Nanobody variants against coenzyme PQQ synthesis protein C/D

The target was bifunctional coenzyme PQQ synthesis protein C/D from Pseudonocardiaceae.

Target sequence, possibly a single domain: MAKPKLRTGVRLTYDRTRETHVLLFPEGVLVPNATAAAVLGLCDGEATVEEITASLGERYSGVRTQEVVALLEKLADRQVVRWT

Starting nanobody, numbered sequentially along the chain: EVQLVESGGGLVQPGGSLRLSCAASGFTFSDYWMSWVRQAPGKGLEWVATINPEGTIKYYVDSVKGRFTISRDNAKKSLYLQMNSLRAEDTAVYYCARLGPYDDPYFMLNLIDHRGQGTLVTVSS

Predicted structure:
Amino acid sequence: MAKPKLRTGVRLTYDRTRETHVLLFPEGVLVPNATAAAVLGLCDGEATVEEITASLGERYSGVRTQEVVALLEKLADRQVVRWT
Amino acid sequence: EVQLVESGGGLVQPGGSLRLSCAASGFTFSDYWMSWVRQAPGKGLEWVATINPEGTIKYYVDSVKGRFTISRDNAKKSLYLQMNSLRAEDTAVYYCARLGPYDDPYFMLNLIDHRGQGTLVTVSS
């Protein structure tokens, strides 16, 4: 089962001044929206895409596995996430 | 043409200090997030520090917190990295990098779209 994990050298941190999550990696800075931040926070190499989608469904209506996969594929293309 | 020219690298003993400068031209410097990244010999690229366009928000990799300070002077179109308490593991080519915006429905993304040729910092006895 595919389990996303933040790649080495990638840091997800919370900026209390801006009240937002910020993801820092060698090639850039990403400021995620609420959905993306929730997905990134679950990218620990232990949860499957289905488990991540279910977790988001507890807080957000209408979360679809296809949308989570599409987001994670973009992040993998950017060397932010890898599949384990 | 976007140009980023780094300077200030050199040979320094452990515990020493250096100040890196980056002269920017060919774009509106004050509109862009800027970063310092580095590459040690035989290693991949490592993020070091990032500063927002206004210079009010700064982020650092944990290994340099308390030792390095990123700053910018928008009137002079210059980016700086003050490096104190240097260690052998700080030896690398340091690059000044501009981060260009890339909109996406899920996140605001700024990616390196230009970097300079780099300046070598060697920390050695």
């Amino acid at each position: 089962m595919a389990k996303p994990k933040l790649r080495t050298g990638v840091r997800l941190t919370y900026d209390r001044t801006r009240e937002t999550h910020v993801l820092l990696f060698p090639e850039g800075v990403l400021v995620p929206n609420a959905t993306a931040a929730a997905v990134l926070g679950l990218c620990d190499g232990e949860a499957t895409v289905e488990e991540i989608t279910a977790s988001l469904g507890e807080r957000y209506s209408g979360v679809r596995t296809q949308e989570v996969v599409a987001l994670l594929e973009k992040l993998a293309d950017r060397q932010v996430v890898r599949w384990t | 043409e976007v140009q980023l020219v780094e300077s200030g690298g050199g040979l320094v003993q452990p515990g020493g200090s250096l100040r890196l400068s980056c002269a920017a031209s060919g774009f509106t410097f004050s509109d862009y997030w800027m970063s310092w990244v580095r590459q040690a010999p035989g290693k991949g690229l490592e993020w070091v520090a990032t500063i927002n366009p206004e210079g009010t928000i700064k982020y650092y990799v944990d290994s340099v917190k308390g030792r390095f300070t990123i700053s910018r002077d928008n009137a002079k179109k210059s980016l700086y990295l003050q490096m104190n308490s240097l260690r052998a593991e700080d030896t690398a080519v340091y690059y000044c990098a501009r981060l260009g915006p890339y909109d996406d429905p899920y996140f605001m993304l700024n990616l390196i779209d230009h970097r300079g040729q780099g300046t070598l910092v060697t920390v050695s006895s």

All structures and binding effects described here came from computation, and none from measurement.

Variant 1 carried I57H in the binder's CDR2, and predicted binding was essentially unchanged. The starting nanobody, which served as the baseline, could not be placed reliably on the target, so there were no earlier contacts to compare. H57 formed a hydrogen bond with target D15 and lay against D15, T17 and R18. These contacts brought no clear advantage, and the mutation was not kept.

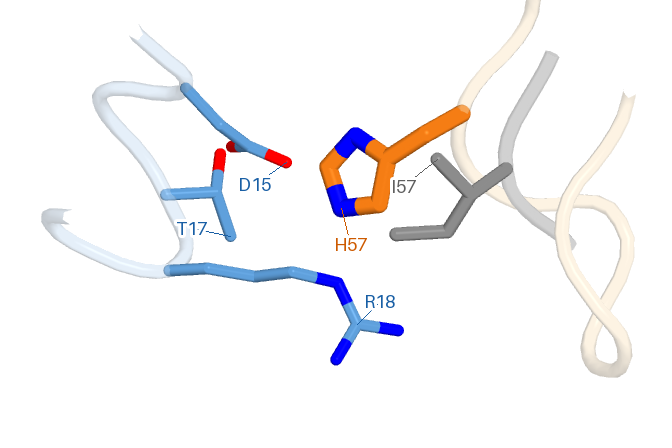
I57H with target D15, T17 and R18, showing the old side chain in gray, the new one in orange and target residues in blue. Dashes in these pictures mark polar contacts in a single prediction; a bond that most other predictions lack is treated as absent in the text.

Variant 2 combined W33I/F107L, and predicted affinity was lower than for the baseline. Two aromatic side chains, one in CDR1 and one in CDR3, became smaller aliphatic ones. The complex remained uncertain, and the loss could not be assigned to either mutation.

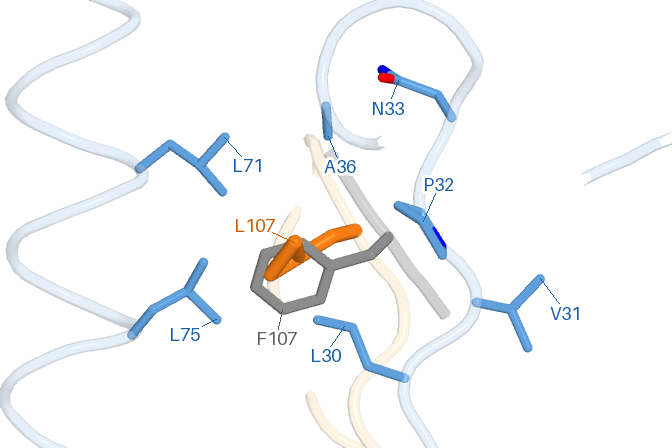
F107L with target L30, V31, P32, L71 and L75.

For variant 3, L111F in CDR3, the predicted effect was negative. Phenylalanine kept the position hydrophobic while adding a rigid ring, but there were no dependable contacts to explain why that was unfavorable.

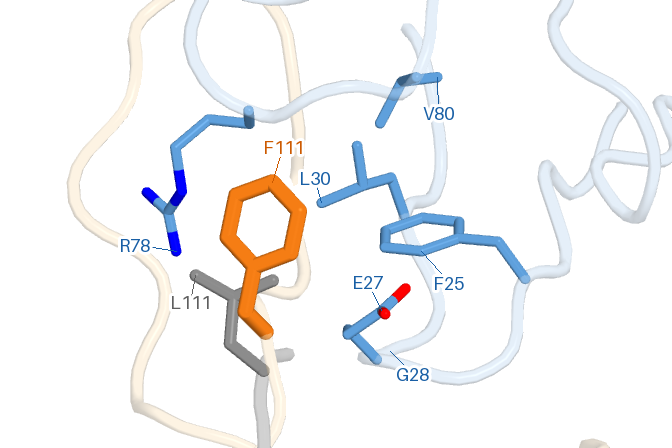
L111F with target F25, E27, L30 and R78.

M108W, variant 4, was expected to reduce affinity. It exchanged a flexible CDR3 methionine for a bulky indole. The larger group may have been harder to accommodate, although the modelled complex was too uncertain to show this.

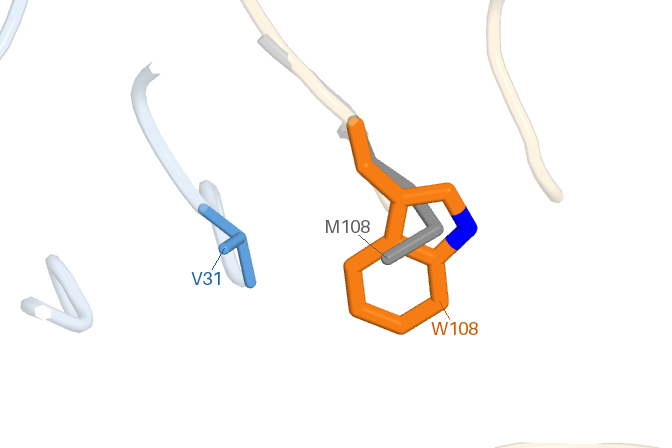
M108W with target V31.

Variant 5 introduced Y106F and left predicted binding about the same. Removing the hydroxyl from this CDR3 ring did not settle the nanobody's position on the target, and the starting sequence remained the baseline.

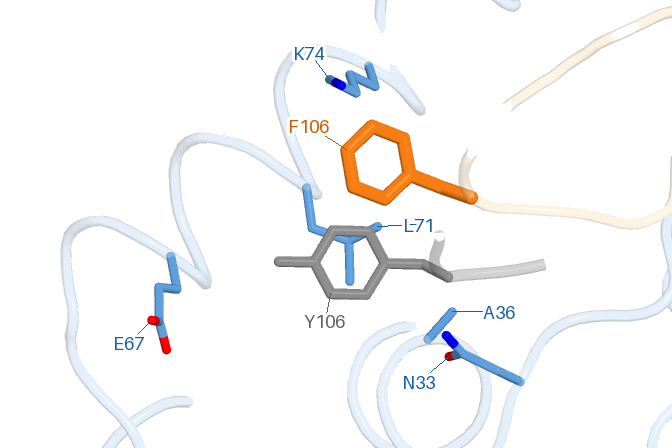
Y106F with target N33, A36, E67, L71 and K74.

With L109Y in variant 6, the predicted effect was neutral. A larger ring with a polar tip served about as well as leucine at this CDR3 position. Neither gave a trustworthy binding geometry, and leucine was retained.

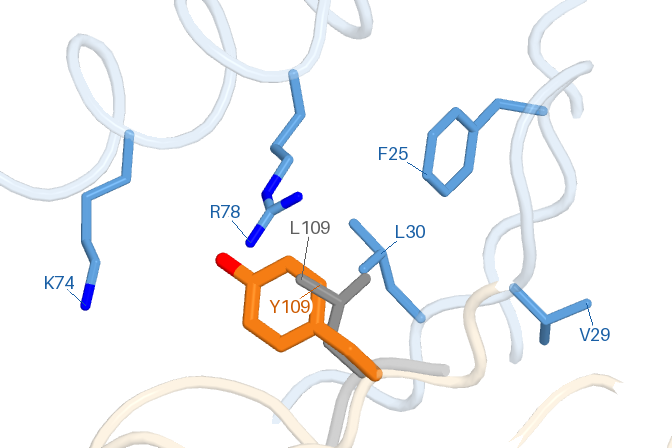
L109Y with target F25, V29, L30, K74 and R78.

Variant 7, P105N, had much the same predicted affinity as the baseline. Replacing proline with asparagine generally frees the backbone and adds hydrogen-bonding groups, but no defined interface emerged for CDR3. The mutation was set aside.

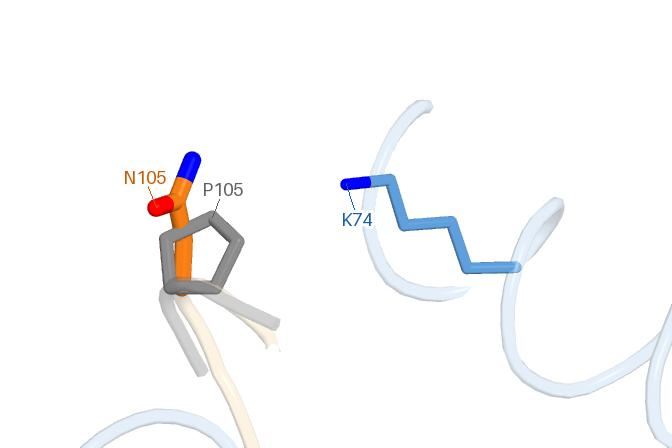
P105N with target K74.

In variant 8, I57V/P105M/L111W, predicted binding was reduced. The mutations shortened a CDR2 side chain and placed two larger hydrophobic residues in CDR3. As with L111F, a ring at position 111 accompanied a loss, though the other mutations and the unresolved complex left its share unknown.

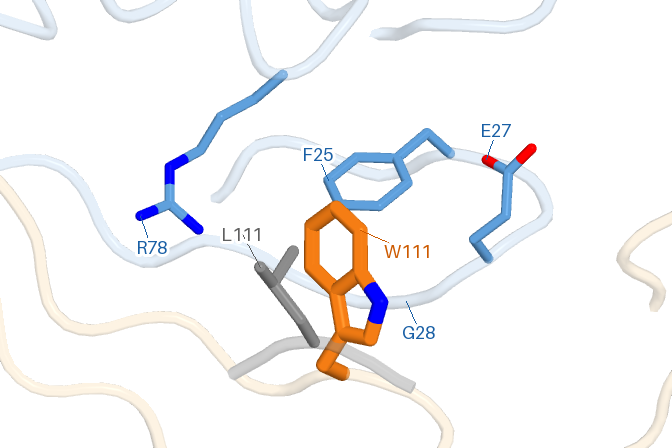
L111W with target F25, E27, G28 and R78.

Variant 9 paired Y59L/N110D, with a negative predicted effect. CDR2 lost an aromatic ring and its hydroxyl, while CDR3 gained a negative charge. No reliable contacts were available to separate the two changes.

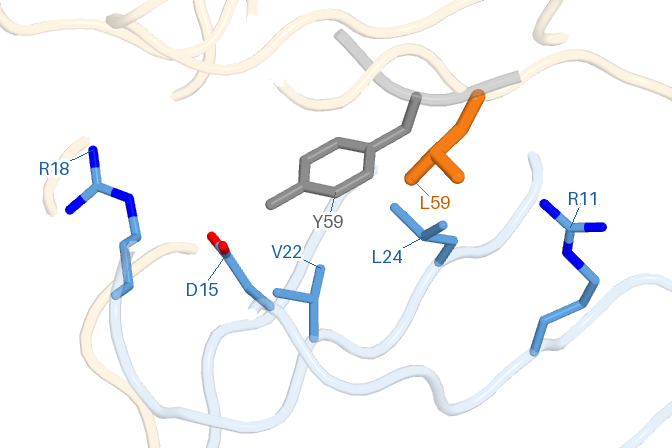
Y59L with target R11, D15, R18, V22 and L24.

D104K/L109V/L111D, variant 10, gave lower predicted affinity. Within CDR3 it reversed one charge, shortened one leucine and replaced another with an acid. The nanobody's placement stayed ambiguous, so the cause was unclear.

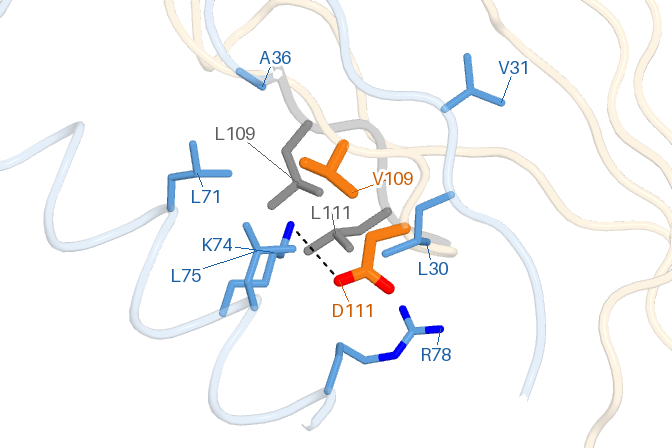
L109V/L111D with target L30, V31, L71, K74, L75 and R78, with the old binder superimposed on the new pose.

Variant 11 carried N52D/Y106I and was expected to reduce affinity. It added an acid to CDR2 and put a branched aliphatic side chain in place of a CDR3 tyrosine. The structure was again too doubtful to offer an explanation.

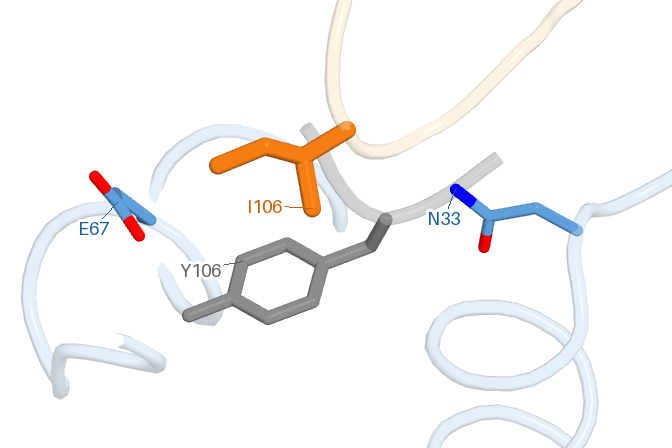
Y106I with target N33 and E67, with the old binder superimposed on the new pose.

For variant 12, F107V/L109R/L111R, predicted binding was reduced, leaving the starting sequence as the baseline. CDR3 lost hydrophobic surface and gained two positive charges. Either change could have been costly, but no credible interface was available to check this against.

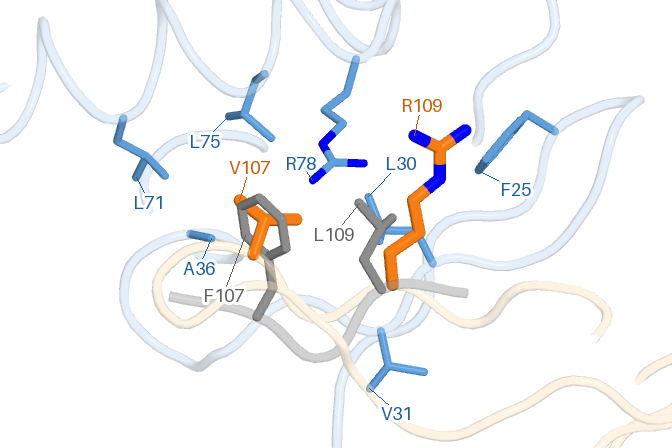
F107V/L109R with target F25, L30, L71, L75 and R78.

Variant 13 introduced Y106D, and predicted binding was improved. Whereas the tyrosine had no assignable partner, D106 formed a salt bridge with K74 on a target helix, in a complex that was now well defined. Phenylalanine here had been neutral, and isoleucine had been part of an unfavorable pair. The gain therefore probably came from the negative charge meeting the lysine, more than from removal of the tyrosine. This variant became the baseline.

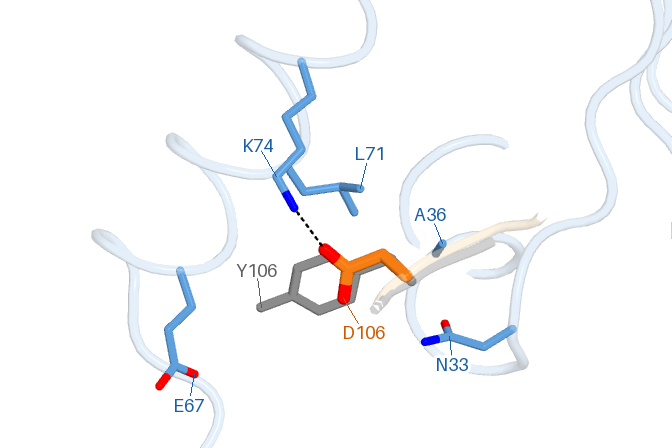
Y106D with target N33, A36, E67, L71 and K74.

Variant 14 added F107Y/N110L in CDR3 and was expected to enhance affinity. F107 had rested against target L30, L71, K74 and L75. Y107 kept the three leucines, lost the contact with K74 and reached target P32. At binder position 110, the main-chain hydrogen bond to the backbone of target V29 persisted, and leucine added nonpolar contact with that valine. A hydrophobic side chain plausibly suited this target strand better than an amide, although neither mutation was tested alone. Both were carried forward.

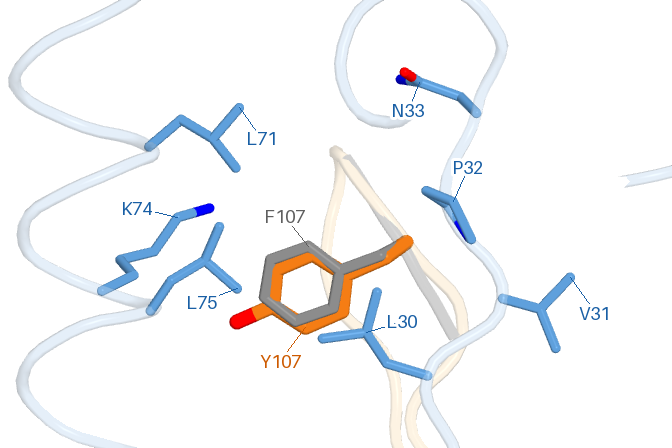
F107Y with target L30, P32, L71, K74 and L75.

With Y59T in variant 15, predicted affinity was lower. In the baseline, this CDR2 tyrosine formed a hydrogen bond to the backbone of target G9 and lay against target R11 and L24. Threonine retained only the L24 contact. Although it also bears a hydroxyl, it was probably too short to reach G9 or cover the surface that the ring had. Y59 was kept.

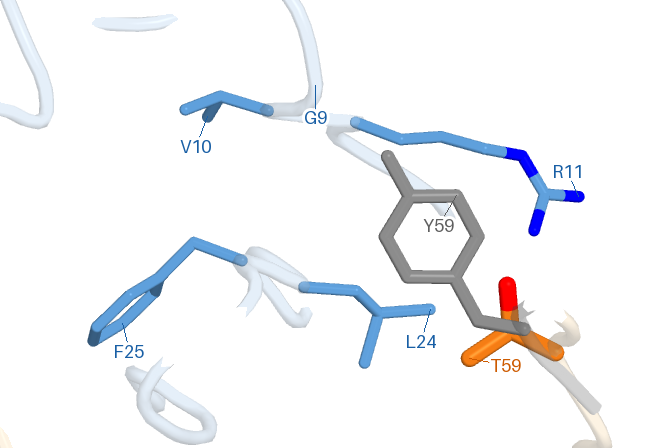
Y59T with target G9, R11, L24 and F25.

Variant 16 combined K58I/L110F/L111D, and the predicted effect was positive. In CDR2, K58 had made no persistent contact, whereas I58 formed a backbone hydrogen bond to target R11. In CDR3, F110 preserved the main-chain bond and the packing with target V29 and extended to V31, consistent with a larger side chain covering more of the strand. L111 had leaned on target F25 and E27, while D111 only grazed E27 and R78.

Contacts also shifted elsewhere. Binder W47, I57 and Y59 gained packing against target E27, L24 and G9, respectively, while binder M108 lost its packing against target V31 and binder L109 its contact with target L30. The benefit could have come from this wider adjustment and could not be credited to any single mutation. L111D in particular had also been present in the unfavorable variant 10. All three mutations entered the baseline.

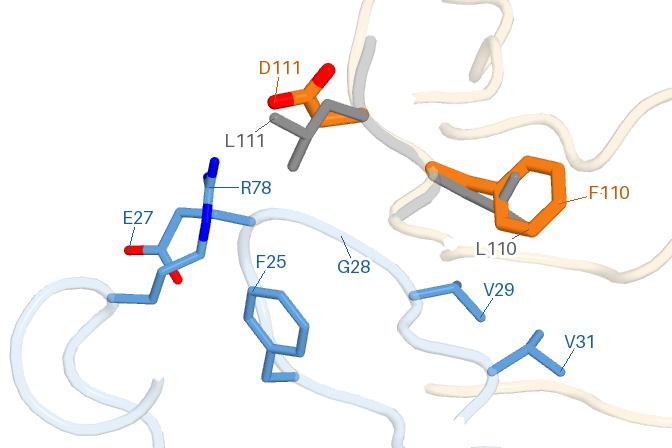
L110F/L111D with target F25, E27, V29, V31 and R78.

For variant 17, P53E/E54W/Y107V, predicted affinity was far lower. In the baseline's CDR2, P53 only brushed target R18, while E54 formed a salt bridge with it. In CDR3, Y107 sat against target L30, L71 and L75. After mutation, the nanobody could no longer be positioned with confidence. Removing the acid from position 54 and the ring from position 107 may have weakened two separate anchors, and a glutamate at position 53 did not rescue the combination. The individual costs were unknown, and the baseline stood.

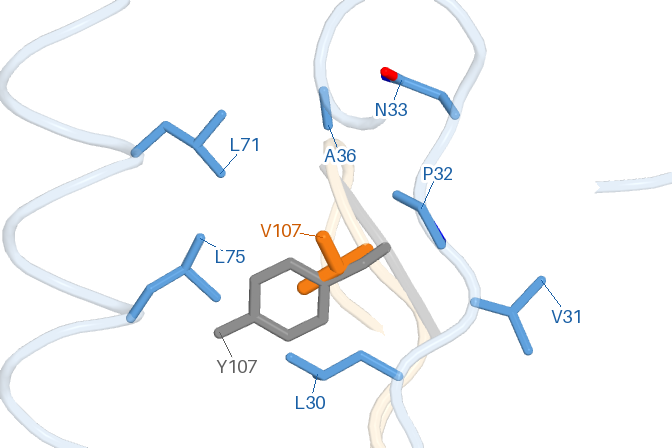
Y107V with target L30, V31, P32, L71 and L75.

Variant 18 carried W33I alone, and predicted binding was greatly reduced. The CDR1 tryptophan had covered V22, L24 and V29 on the target's strands, whereas isoleucine made no lasting contact. Nearby binder residues changed partners: W47 shifted its packing from target E27 to L24, I57 moved from target L24 to R18, and Y59 traded its hydrogen bond to the target G9 backbone for one to D15. The broad indole seemed both to cover a hydrophobic patch and to hold its neighbors in register, which the smaller side chain apparently could not do. W33 was retained.

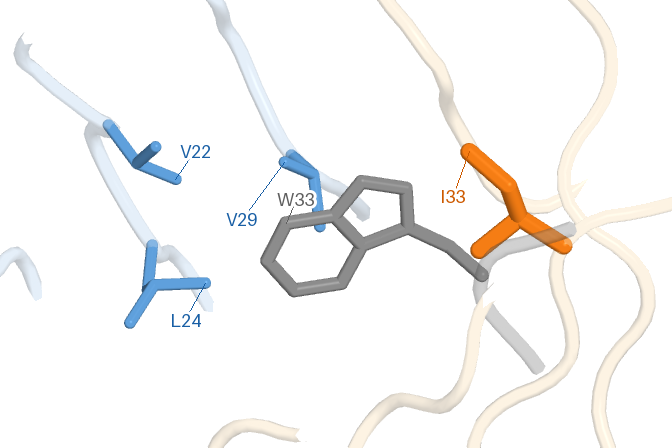
W33I with target V22, L24 and V29.

The best design overall was variant 16, which differed from the start by K58I/Y106D/F107Y/N110F/L111D. Its predicted affinity was far higher than that of the starting nanobody, and its interface was modelled with confidence.

Final nanobody sequence: EVQLVESGGGLVQPGGSLRLSCAASGFTFSDYWMSWVRQAPGKGLEWVATINPEGTIIYYVDSVKGRFTISRDNAKKSLYLQMNSLRAEDTAVYYCARLGPYDDPDYMLFDIDHRGQGTLVTVSS

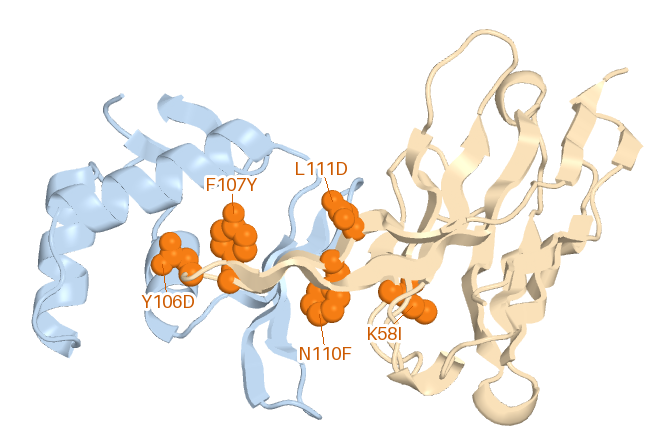
The whole final complex, with the target in pale blue, the binder in pale orange and the side chains that differ from the start as orange spheres.

Taken together, the predictions favored a binder that covered the target's hydrophobic patches with aromatic side chains. Single mutations gave the clearest support to W33, over target V22, L24 and V29, and to Y59, which lay along target L24, F25 and P26 and bonded to the G9 backbone. Support for Y107, against target L30, L71 and L75, and for F110, against target V29 and V31, came from combined mutations. Binder I57, L109 and framework W47 filled out this surface, meeting target D15 and L24, F25 and R78, and P26 and E27, respectively.

The predictions also favored acids facing the target's basic residues. D106 opposite target K74 was the only mutation to improve predicted binding by itself. In the final model, binder D104 shared that lysine and binder E54 paired with target R18. CDR3 was further held by main-chain hydrogen bonds from D106, M108 and F110 to target N33, V31 and V29, an alignment that appeared worth preserving.

The changes most clearly disfavored were the smaller side chains at binder positions 33 and 59. Every combination that removed the ring at 107, or the acid at 54 or 104, also lowered predicted affinity, though those effects were never isolated. Added aromatic bulk at 108 or 111 was disfavored too, but was tested only on the starting nanobody, whose binding mode was uncertain.